# Reading a nanobody interface on the chaperone DnaJ

The target is a protein from an unclassified Thalassotalea, annotated as the molecular chaperone DnaJ, and the sequence may cover just one domain. The binder is a nanobody, numbered sequentially along its chain rather than by an antibody scheme. Every structure and outcome here is computed, and none is measured in an assay.

Target sequence: MNKYRLVLVTFSLFTALSANAKTSIGYDSVESALTALKSKQGAQFSQQGGWTIVAEQEDGDYVLWSFTPTEHDAHPAAVKRKIVEKDKQIHIEMTALCQASKSQCDALIEEFKLLNDKIRQSMSQQ

Starting nanobody: QVQLQESGGGLVQAGGSLRLSCAASGNTLSLYLVGWYRQAPGKEREFVAAISGRGITNYADSVKGRFTISRDNAKNTVYLQMNSLKPEDTAVYYCASILDSYWGQGTQVTVSS

This is the structural model for those sequences.
């Protein structure tokens, strides 16, 4: 005489789908970053030399996005620069997502590093 | 579209003063990090002064103590107060949004002796 209670064993196969593969810019693609910014209140769009530039704020810090034009060798790419003012100095926190070849993406990053160095020099006392 | 417009240039005698303005239209965040630059005939464009959103400033050695950069966030405008002007200050003066390289059209400053 067996007193079975049928226990329904639910196997929760948690297929943990990462909802989005987060990158250093916080989006899974250049297109998704641009789409999100278009719907963000306070984001201000402009064009410069074919580049799409988006200015916004994160936690009171100024953020500038630079999106490559179609003809750029590193296209599509997004460069995010967050300006942090601390100890009477400017710090530029740069992250990027670049969907071109490694060599084209590396060249883009070097270009922005040189630009950022010039910006820091403009704000440094001599 | 972002537009930067300089104003306040003109002719002034040595020892005089001028105040330049840099106004942005269409984008209130374009003046977060702003520089003033100048270019005299036959010379390279040179840095004059810069100001950050929270008021960090920097000046070229040639203008320290004579020029003051300031900002009025309510008017979305950056100013360059130029005192004790010298003939060597004669140039076209440009404002620029430094991070994204927006430039104004320039304003002429001429300092006569």
């Amino acid at each position: 005489m067996n007193k079975y209670r049928l226990v329904l064993v639910t196997f929760s196969l948690f297929t943990a789908l990462s909802a989005n593969a987060k990158t250093s810019i916080g989006y899974d693609s250049v297109e998704s970053a641009l789409t999100a910014l278009k719907s963000k209140q306070g984001a201000q769009f402009s064009q410069q030399g074919g580049w799409t530039i988006v200015a916004e704020q994160e936690d009171g810090d100024y953020v500038l996005w630079s999106f490559t034009p179609t003809e750029h060798d590193a296209h599509p790419a997004a460069v995010k620069r967050k300006i942090v003012e601390k100890d009477k100095q400017i710090h530029i926190e740069m992250t990027a997502l670049c969907q071109a070849s490694k060599s084209q993406c590396d060249a883009l990053i070097e270009e922005f590093k040189l630009l950022n160095d010039k910006i820091r020099q403009s704000m440094s006392q001599q | 579209q972002v537009q930067l417009q300089e104003s306040g240039g003109g002719l002034v005698q040595a020892g005089g003063s001028l105040r330049l303005s840099c106004a942005a239209s269409g984008n209130t965040l374009s003046l977060y990090l702003v520089g003033w630059y100048r270019q005299a005939p036959g010379k390279e464009r040179e840095f004059v002064a810069a100001i950050s959103g929270r008021g960090i400033t920097n000046y070229a050695d040639s203008v320290k103590g004579r020029f003051t950069i300031s900002r009025d966030n309510a008017k979305n405008t950056v100013y360059l107060q130029m005192n004790s002007l010298k003939p060597e200050d004669t140039a076209v003066y440009y404002c620029a949004s430094i991070l994204d390289s927006y430039w104004g059209q320039g304003t002429q400053v001429t300092v006569s002796s």

The starting design sits against the target's strands and a neighboring helix. In the binder's CDR1 loop, Thr28, Leu29 and Tyr32 meet target Gln44, Tyr62 and Ile83. CDR2 gathers around target Glu85 and reaches toward Met123 on the helix. CDR3 lies across target Gln48, Leu64, Arg81 and Ile119. Each trial modifies the running best, which at first is this design.

## Trial 1: Arg54 and Tyr102

Phenylalanine in place of both Arg54 in CDR2 and Tyr102 in CDR3 is disfavored by the calculation. The arginine forms a salt bridge with target Asp61 and hydrogen bonds to Gly60 and Glu85, while its replacement only leans on Glu85. Position 102, stripped of its hydroxyl, loses a hydrogen bond to target Ser46. Either polar loss could be responsible.

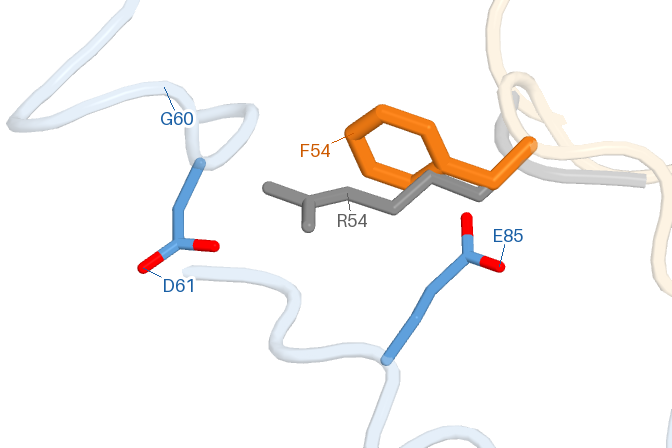
Phenylalanine in place of Arg54 near target Gly60, Asp61 and Glu85, with the old side chain gray, the new one orange and target residues blue. These views use one predicted model apiece and draw its polar contacts as dashes; the description keeps to bonds found in a majority of the models.

## Trial 2: Thr28

Alanine in place of Thr28 in CDR1 is predicted to be harmless, though no improvement. Threonine hydrogen bonds to target Gln44 through both side chain and backbone, whereas alanine only grazes it. Those bonds seem to contribute little.

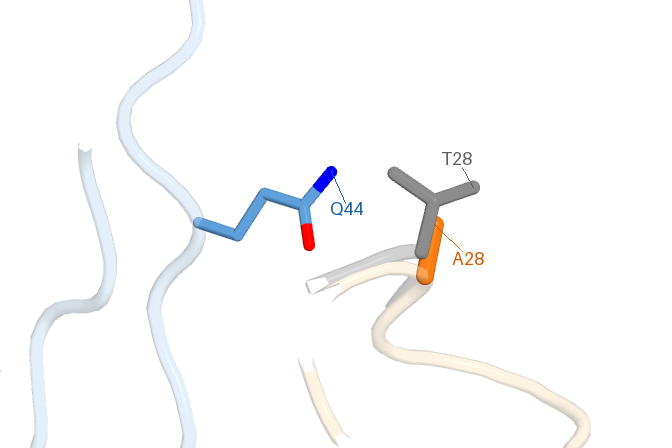
Alanine in place of Thr28, beside target Gln44.

## Trial 3: Tyr32 and Asp100

Valine in place of Tyr32 in CDR1, with phenylalanine in place of Asp100 in CDR3, is predicted to be harmful. The short valine still touches target Tyr62 but loses Ile83 and the hydrogen bond to Glu85. Phe100 keeps target Leu64 and adds Ile53 and a backbone bond to Gln48. Those gains make the lost tyrosine the likelier culprit, although the pair cannot be separated.

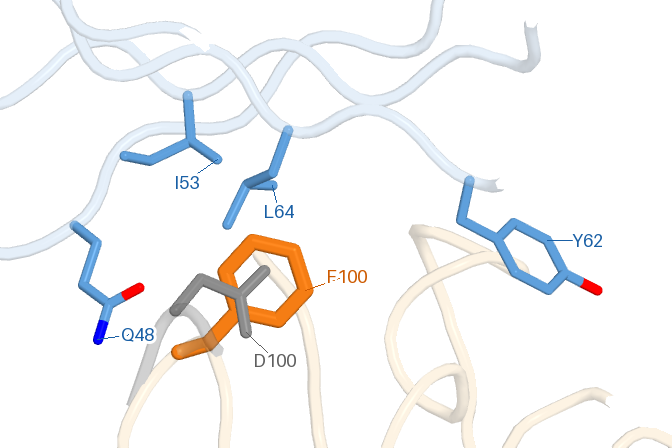
Phenylalanine in place of Asp100, with target Gln48, Ile53, Tyr62 and Leu64.

## Trial 4: Asn58

The calculation disfavors aspartate in place of Asn58 in CDR2. Asparagine hydrogen bonds to the backbone of target Ser122 and Ser124, at the end of the helix. Aspartate makes neither bond and only brushes Ile90, Met123 and Gln125. It probably suffers because it has a similar shape but no amide hydrogens to offer backbone carbonyls.

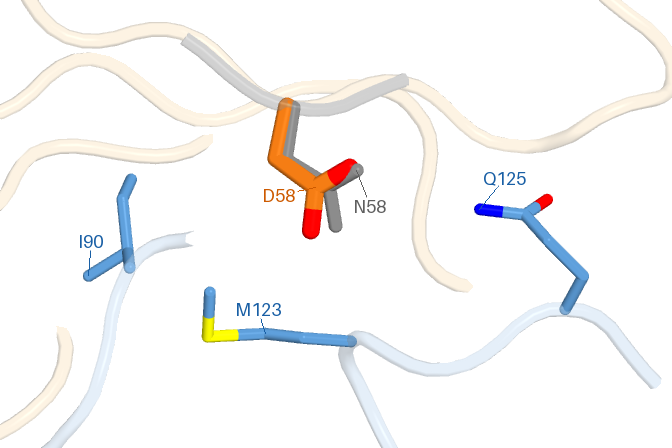
Aspartate in place of Asn58 near target Ile90, Met123 and Gln125, with the old binder laid onto the new pose.

## Trial 5: Tyr32 and Ser52

Tryptophan in place of Tyr32, together with lysine in place of Ser52 in CDR2, is strongly disfavored. Both original residues hydrogen bond to target Glu85, and neither replacement does. The tryptophan rests against target Gly60 and Tyr62, while the lysine lies along Ile90 and Met123 without forming a salt bridge. Losing two partners of Glu85 at once may explain the large drop.

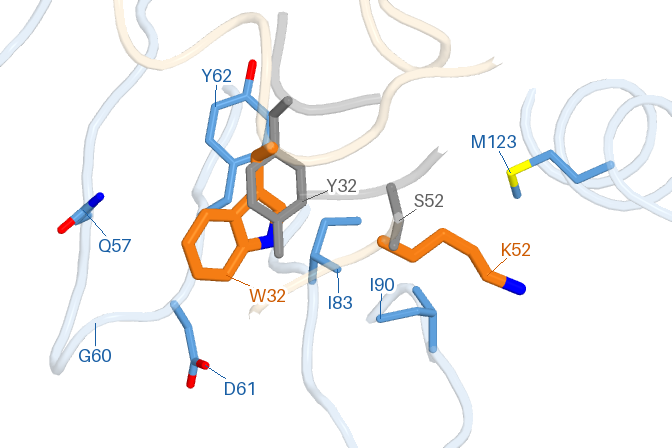
Tryptophan in place of Tyr32 and lysine in place of Ser52, with target Tyr62, Ile83, Ile90 and Met123.

## Trial 6: Thr28

Phenylalanine in place of Thr28 makes no real difference to the calculation. The hydrogen bonds to target Gln44 disappear, and the ring finds no lasting partner. Since small and large replacements fare alike, this position appears to be peripheral.

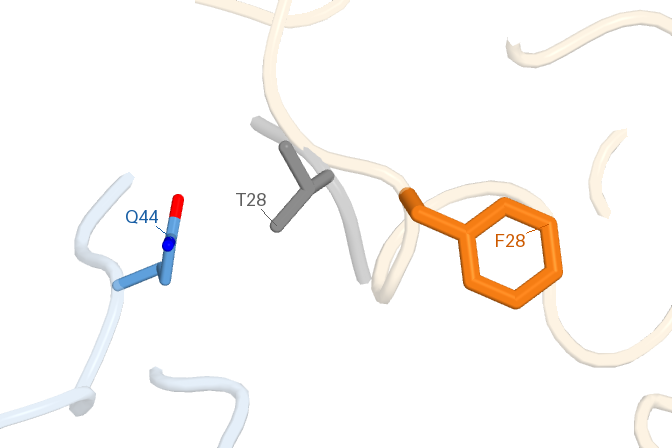
Phenylalanine in place of Thr28, with target Gln44.

## Trial 7: Tyr32 and Leu99

Phenylalanine in place of Tyr32 and arginine in place of Leu99 in CDR3 are together predicted to be very harmful. Leucine nestles among target Tyr62, Ile83 and Ile119, with its backbone bonded to Arg81. Arginine trades all this for contact with Leu64, and its charge probably suits such greasy surroundings poorly. Phe32 may share the blame, since it keeps target Tyr62 but loses Ile83 and Glu85.

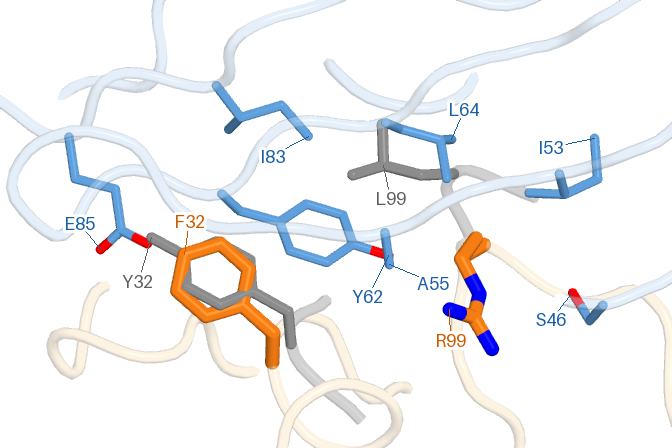
Arginine in place of Leu99 and phenylalanine in place of Tyr32, with target Tyr62, Leu64, Ile83 and Glu85.

## Trial 8: Tyr32 and Tyr102

Isoleucine in place of Tyr32, plus threonine in place of Tyr102, is disfavored. Ile32 retains only target Tyr62. Thr102 has a hydroxyl but apparently lacks the reach to use it, losing the bond to target Ser46 and scarcely meeting Gln48.

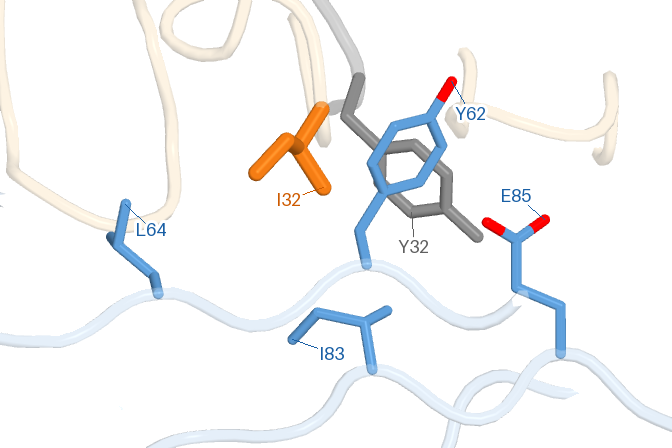
Isoleucine in place of Tyr32, with target Tyr62, Leu64, Ile83 and Glu85.

## Trial 9: Ser52

Arginine in place of Ser52 is predicted to be harmful. It exchanges serine's bond to target Glu85 for a salt bridge with Asp61, contact with Tyr62 and a bond to the Ile83 backbone. However, the pose shifts, and binder Leu29 and Tyr32 come away from target Tyr62 and Ile83, respectively. Making room for the long side chain seems to cost more than its contacts repay.

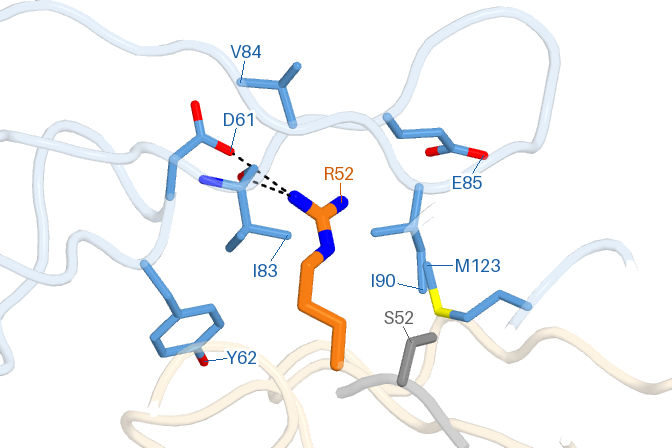
Arginine in place of Ser52, with target Asp61, Tyr62, Ile83 and Glu85.

## Trial 10: Ser52

Threonine in place of Ser52 is disfavored by the calculation. It preserves the hydrogen bond to target Glu85 and adds contact with Ile90 and Met123. Yet binder Gly53 loses its own bond to Glu85, and binder Asn58 its bond to target Ser124. Even one extra methyl group may be enough to unsettle this loop.

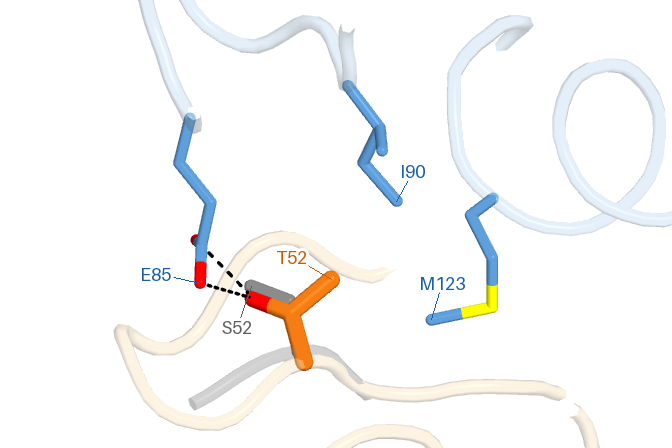
Threonine in place of Ser52, with target Glu85, Ile90 and Met123.

## Trial 11: Ser52 and Gly53

The calculation disfavors asparagine in place of Ser52 combined with histidine in place of Gly53. Asn52 still bonds to target Glu85, but His53 gives up glycine's backbone bond to it and touches Tyr62 instead. Several CDR1 contacts also vanish, which suggests that added bulk in CDR2 disturbs the neighboring loop.

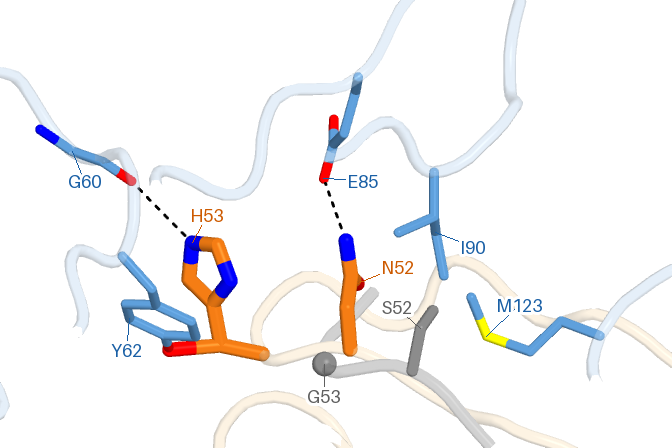
Asparagine in place of Ser52 and histidine in place of Gly53, with target Tyr62 and Glu85.

## Trial 12: Leu29 and Arg54

Threonine in place of Leu29 in CDR1, alongside phenylalanine in place of Arg54, is predicted to be harmful. Leucine lies against target Gln44, Ala55, Glu56 and Tyr62, and the smaller, more polar threonine covers only the first two, though its backbone still bonds to Tyr62. Phe54 again forfeits target Asp61 and Gly60. Both substitutions thin the interface, so either could matter.

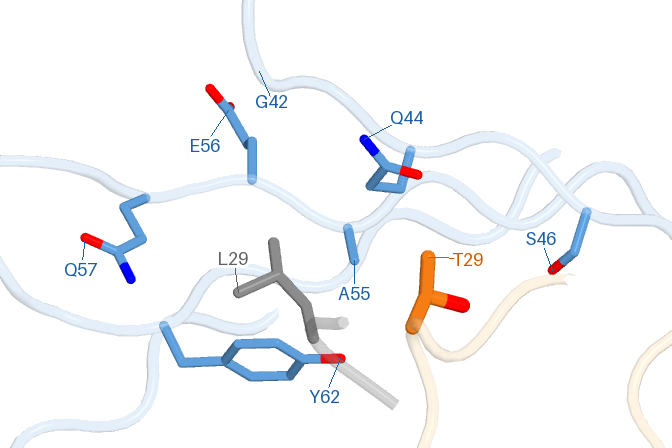
Threonine in place of Leu29, with target Gln44, Ala55, Glu56 and Tyr62.

## Trial 13: Ser52 and Leu99

Threonine in place of Ser52 with proline in place of Leu99 is strongly disfavored. Thr52 keeps its bond to target Glu85. Pro99 touches target Leu64 and Ile119 but loses Tyr62, Ile83 and the backbone bond to Arg81. The threonine alone does less damage in trial 10, so the proline probably adds to the harm, its short ring being unable to fill leucine's space.

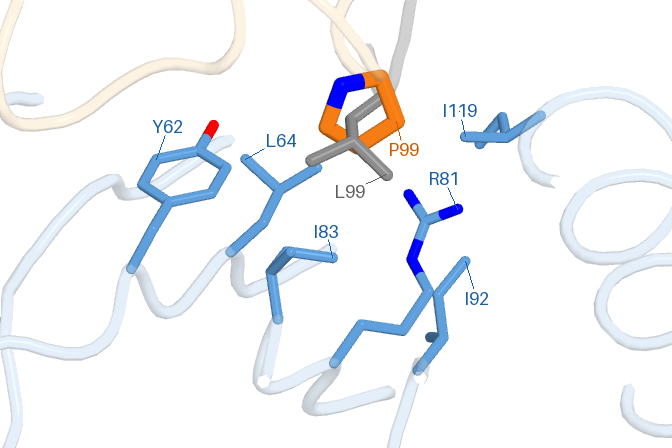
Proline in place of Leu99, with target Tyr62, Leu64, Arg81, Ile83 and Ile119.

## Trial 14: Asp100 and Ser101

Isoleucine in place of Asp100 and aspartate in place of Ser101, both in CDR3, are together favored by the calculation. Position 100 swaps a charged group against target Leu64 for a hydrocarbon against Gln48 and Ile53. Position 101 leaves its backbone bond with target Gln48 to touch Leu115, on the helix that carries Lys118. Moving the acid off a hydrophobic patch and toward a lysine plausibly helps, though neither substitution is tested alone. Both enter the running best.

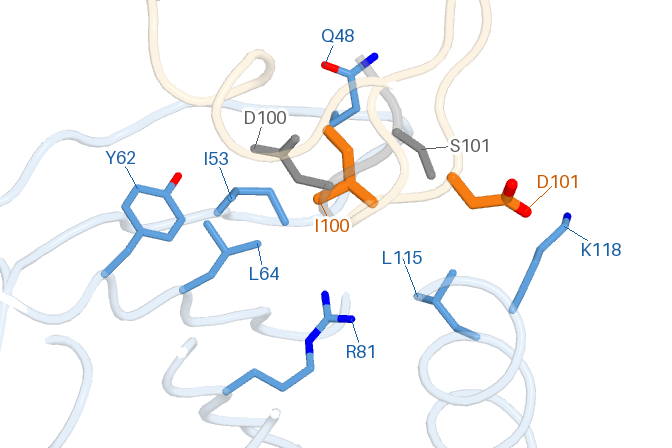
Isoleucine in place of Asp100 and aspartate in place of Ser101, with target Gln48, Ile53, Leu115 and Lys118.

## Trial 15: Leu29

Phenylalanine in place of Leu29 is predicted to be helpful. In the running best, leucine touches target Gln44 and Ala55 and makes a backbone bond to Tyr62. The ring gives up Gln44 and that bond to spread across Ser46, Ile53, Ala55, Tyr62 and Leu64. Fuller coverage of this largely hydrophobic strand surface is the likely benefit, and Phe29 is carried forward.

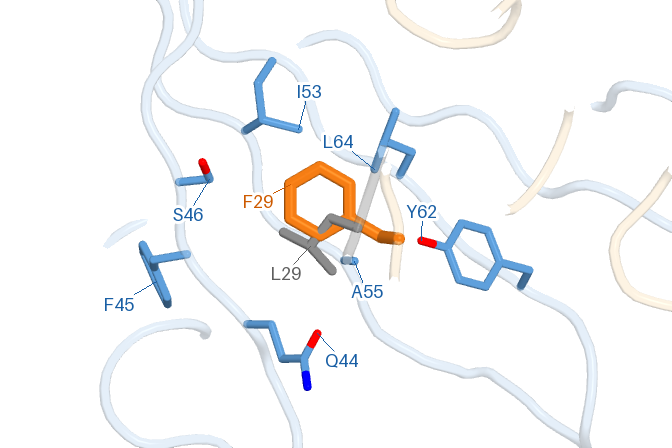
Phenylalanine in place of Leu29, with target Ser46, Ile53, Ala55, Tyr62 and Leu64.

## Trial 16: Ser52 and Ile100

Tyrosine in place of both Ser52 and Ile100 is predicted to be very harmful. Tyr52 touches target Ile90 but has no bond to Glu85. Where isoleucine rests on target Gln48, Tyr100 bonds to Gln48 and Tyr62 and contacts Leu64. The pose shifts, and binder Phe29 loses target Ser46, Ile53 and Leu64. Tyr100 may compete for that patch, or Tyr52 may push the binder aside.

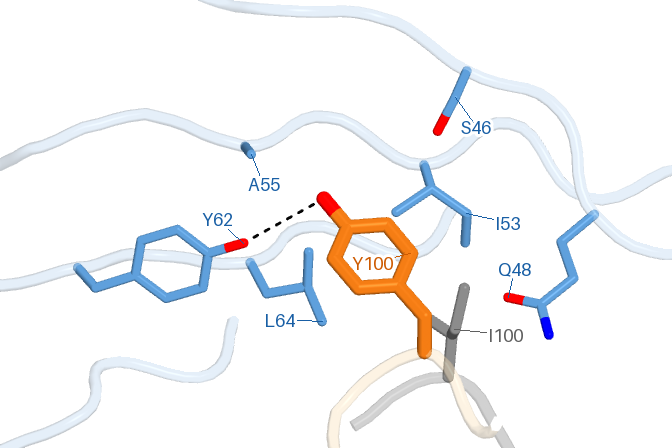
Tyrosine in place of Ile100, with target Gln48, Ile53, Tyr62 and Leu64.

## Trial 17: Ala50 and Gly53

Serine in place of Ala50 and histidine in place of Gly53, both in CDR2, are disfavored as a pair. Position 50 goes from simply touching target Ser122 to bonding with its backbone and contacting Met123. His53 loses glycine's backbone bond to target Glu85, as in trial 11, making it the more likely source of harm.

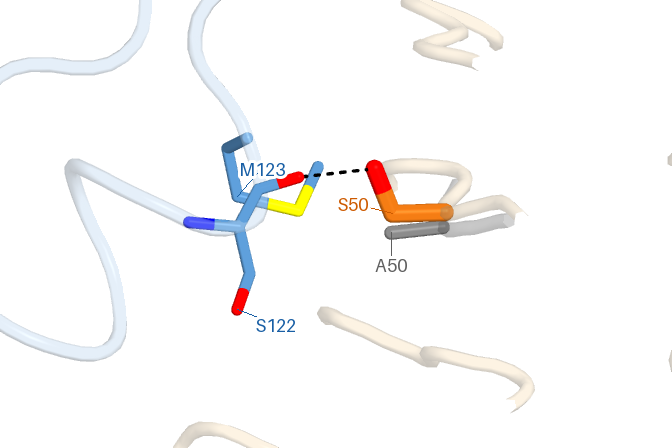
Serine in place of Ala50, with target Ser122 and Met123.

## Trial 18: Ser30 and Leu33

The calculation favors leucine in place of Ser30 together with isoleucine in place of Leu33, both in CDR1. Ser30 has no stable target contact, and Leu30 only skims Gln48. Leu33 grazes target Ile90 and Ile119, whereas Ile33 settles against Met123. Binder Asn27 also gains hydrogen bonds to target Gln47 and Gln48. The gain could come from better hydrophobic fit or a reseated loop, and both substitutions are kept.

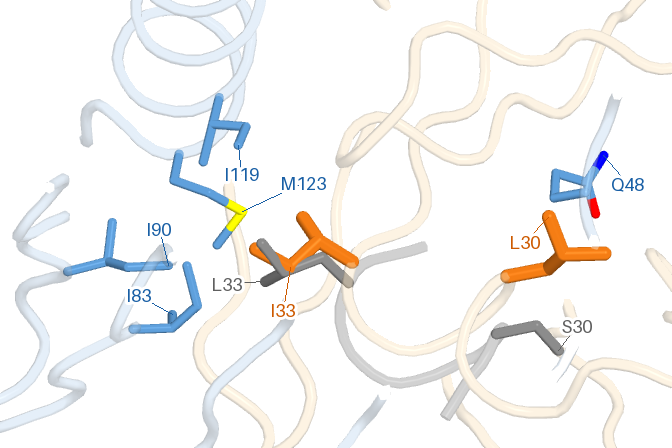
Isoleucine in place of Leu33 and leucine in place of Ser30, with target Gln48, Ile90, Ile119 and Met123.

## The resulting design

The overall best comes from trial 18 and carries Phe29, Leu30, Ile33, Ile100 and Asp101. The calculation strongly favors it over the start and models its interface confidently, with binder Asp101 now forming a salt bridge to target Lys118.

Final nanobody: QVQLQESGGGLVQAGGSLRLSCAASGNTFLLYIVGWYRQAPGKEREFVAAISGRGITNYADSVKGRFTISRDNAKNTVYLQMNSLKPEDTAVYYCASILIDYWGQGTQVTVSS

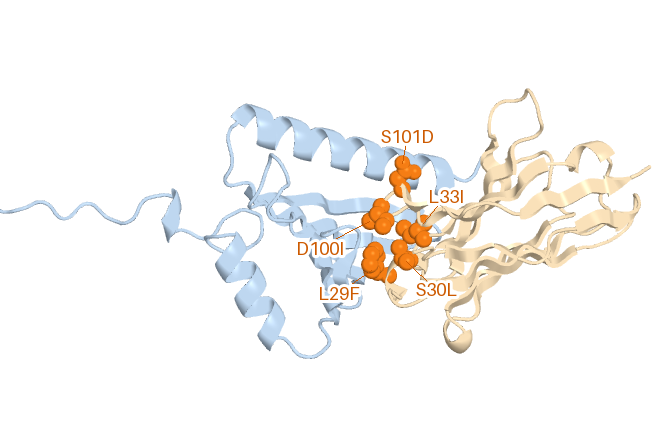
The whole final complex, with the target pale blue, the binder pale orange and side chains that differ from the start as orange spheres.

## What this target wants

The predictions favor hydrophobic cover for the target's strands. Phenylalanine at binder position 29 covers target Ile53 and Leu64, and leucine at 99 meets Leu64 and Ile83. Isoleucine at 100 with aspartate at 101 is favored as a pair, as is leucine at 30 with isoleucine at 33.

Around target Glu85, the predictions favor keeping binder Tyr32, Ser52, Gly53 and Arg54. Only Ser52 is tested alone, and every variant with a larger residue there is disfavored. At the end of the target helix, binder position 58 does better with asparagine's hydrogen bond donor than with an acid. Position 28 tolerates both a small and a large replacement.

The changes to avoid, on these predictions, are bulk at binder positions 52 and 53, arginine or proline at 99, and loss of the tyrosine at 32 or 102, though most of that evidence comes from paired substitutions. New contacts also deserve caution when they displace those of a neighboring loop.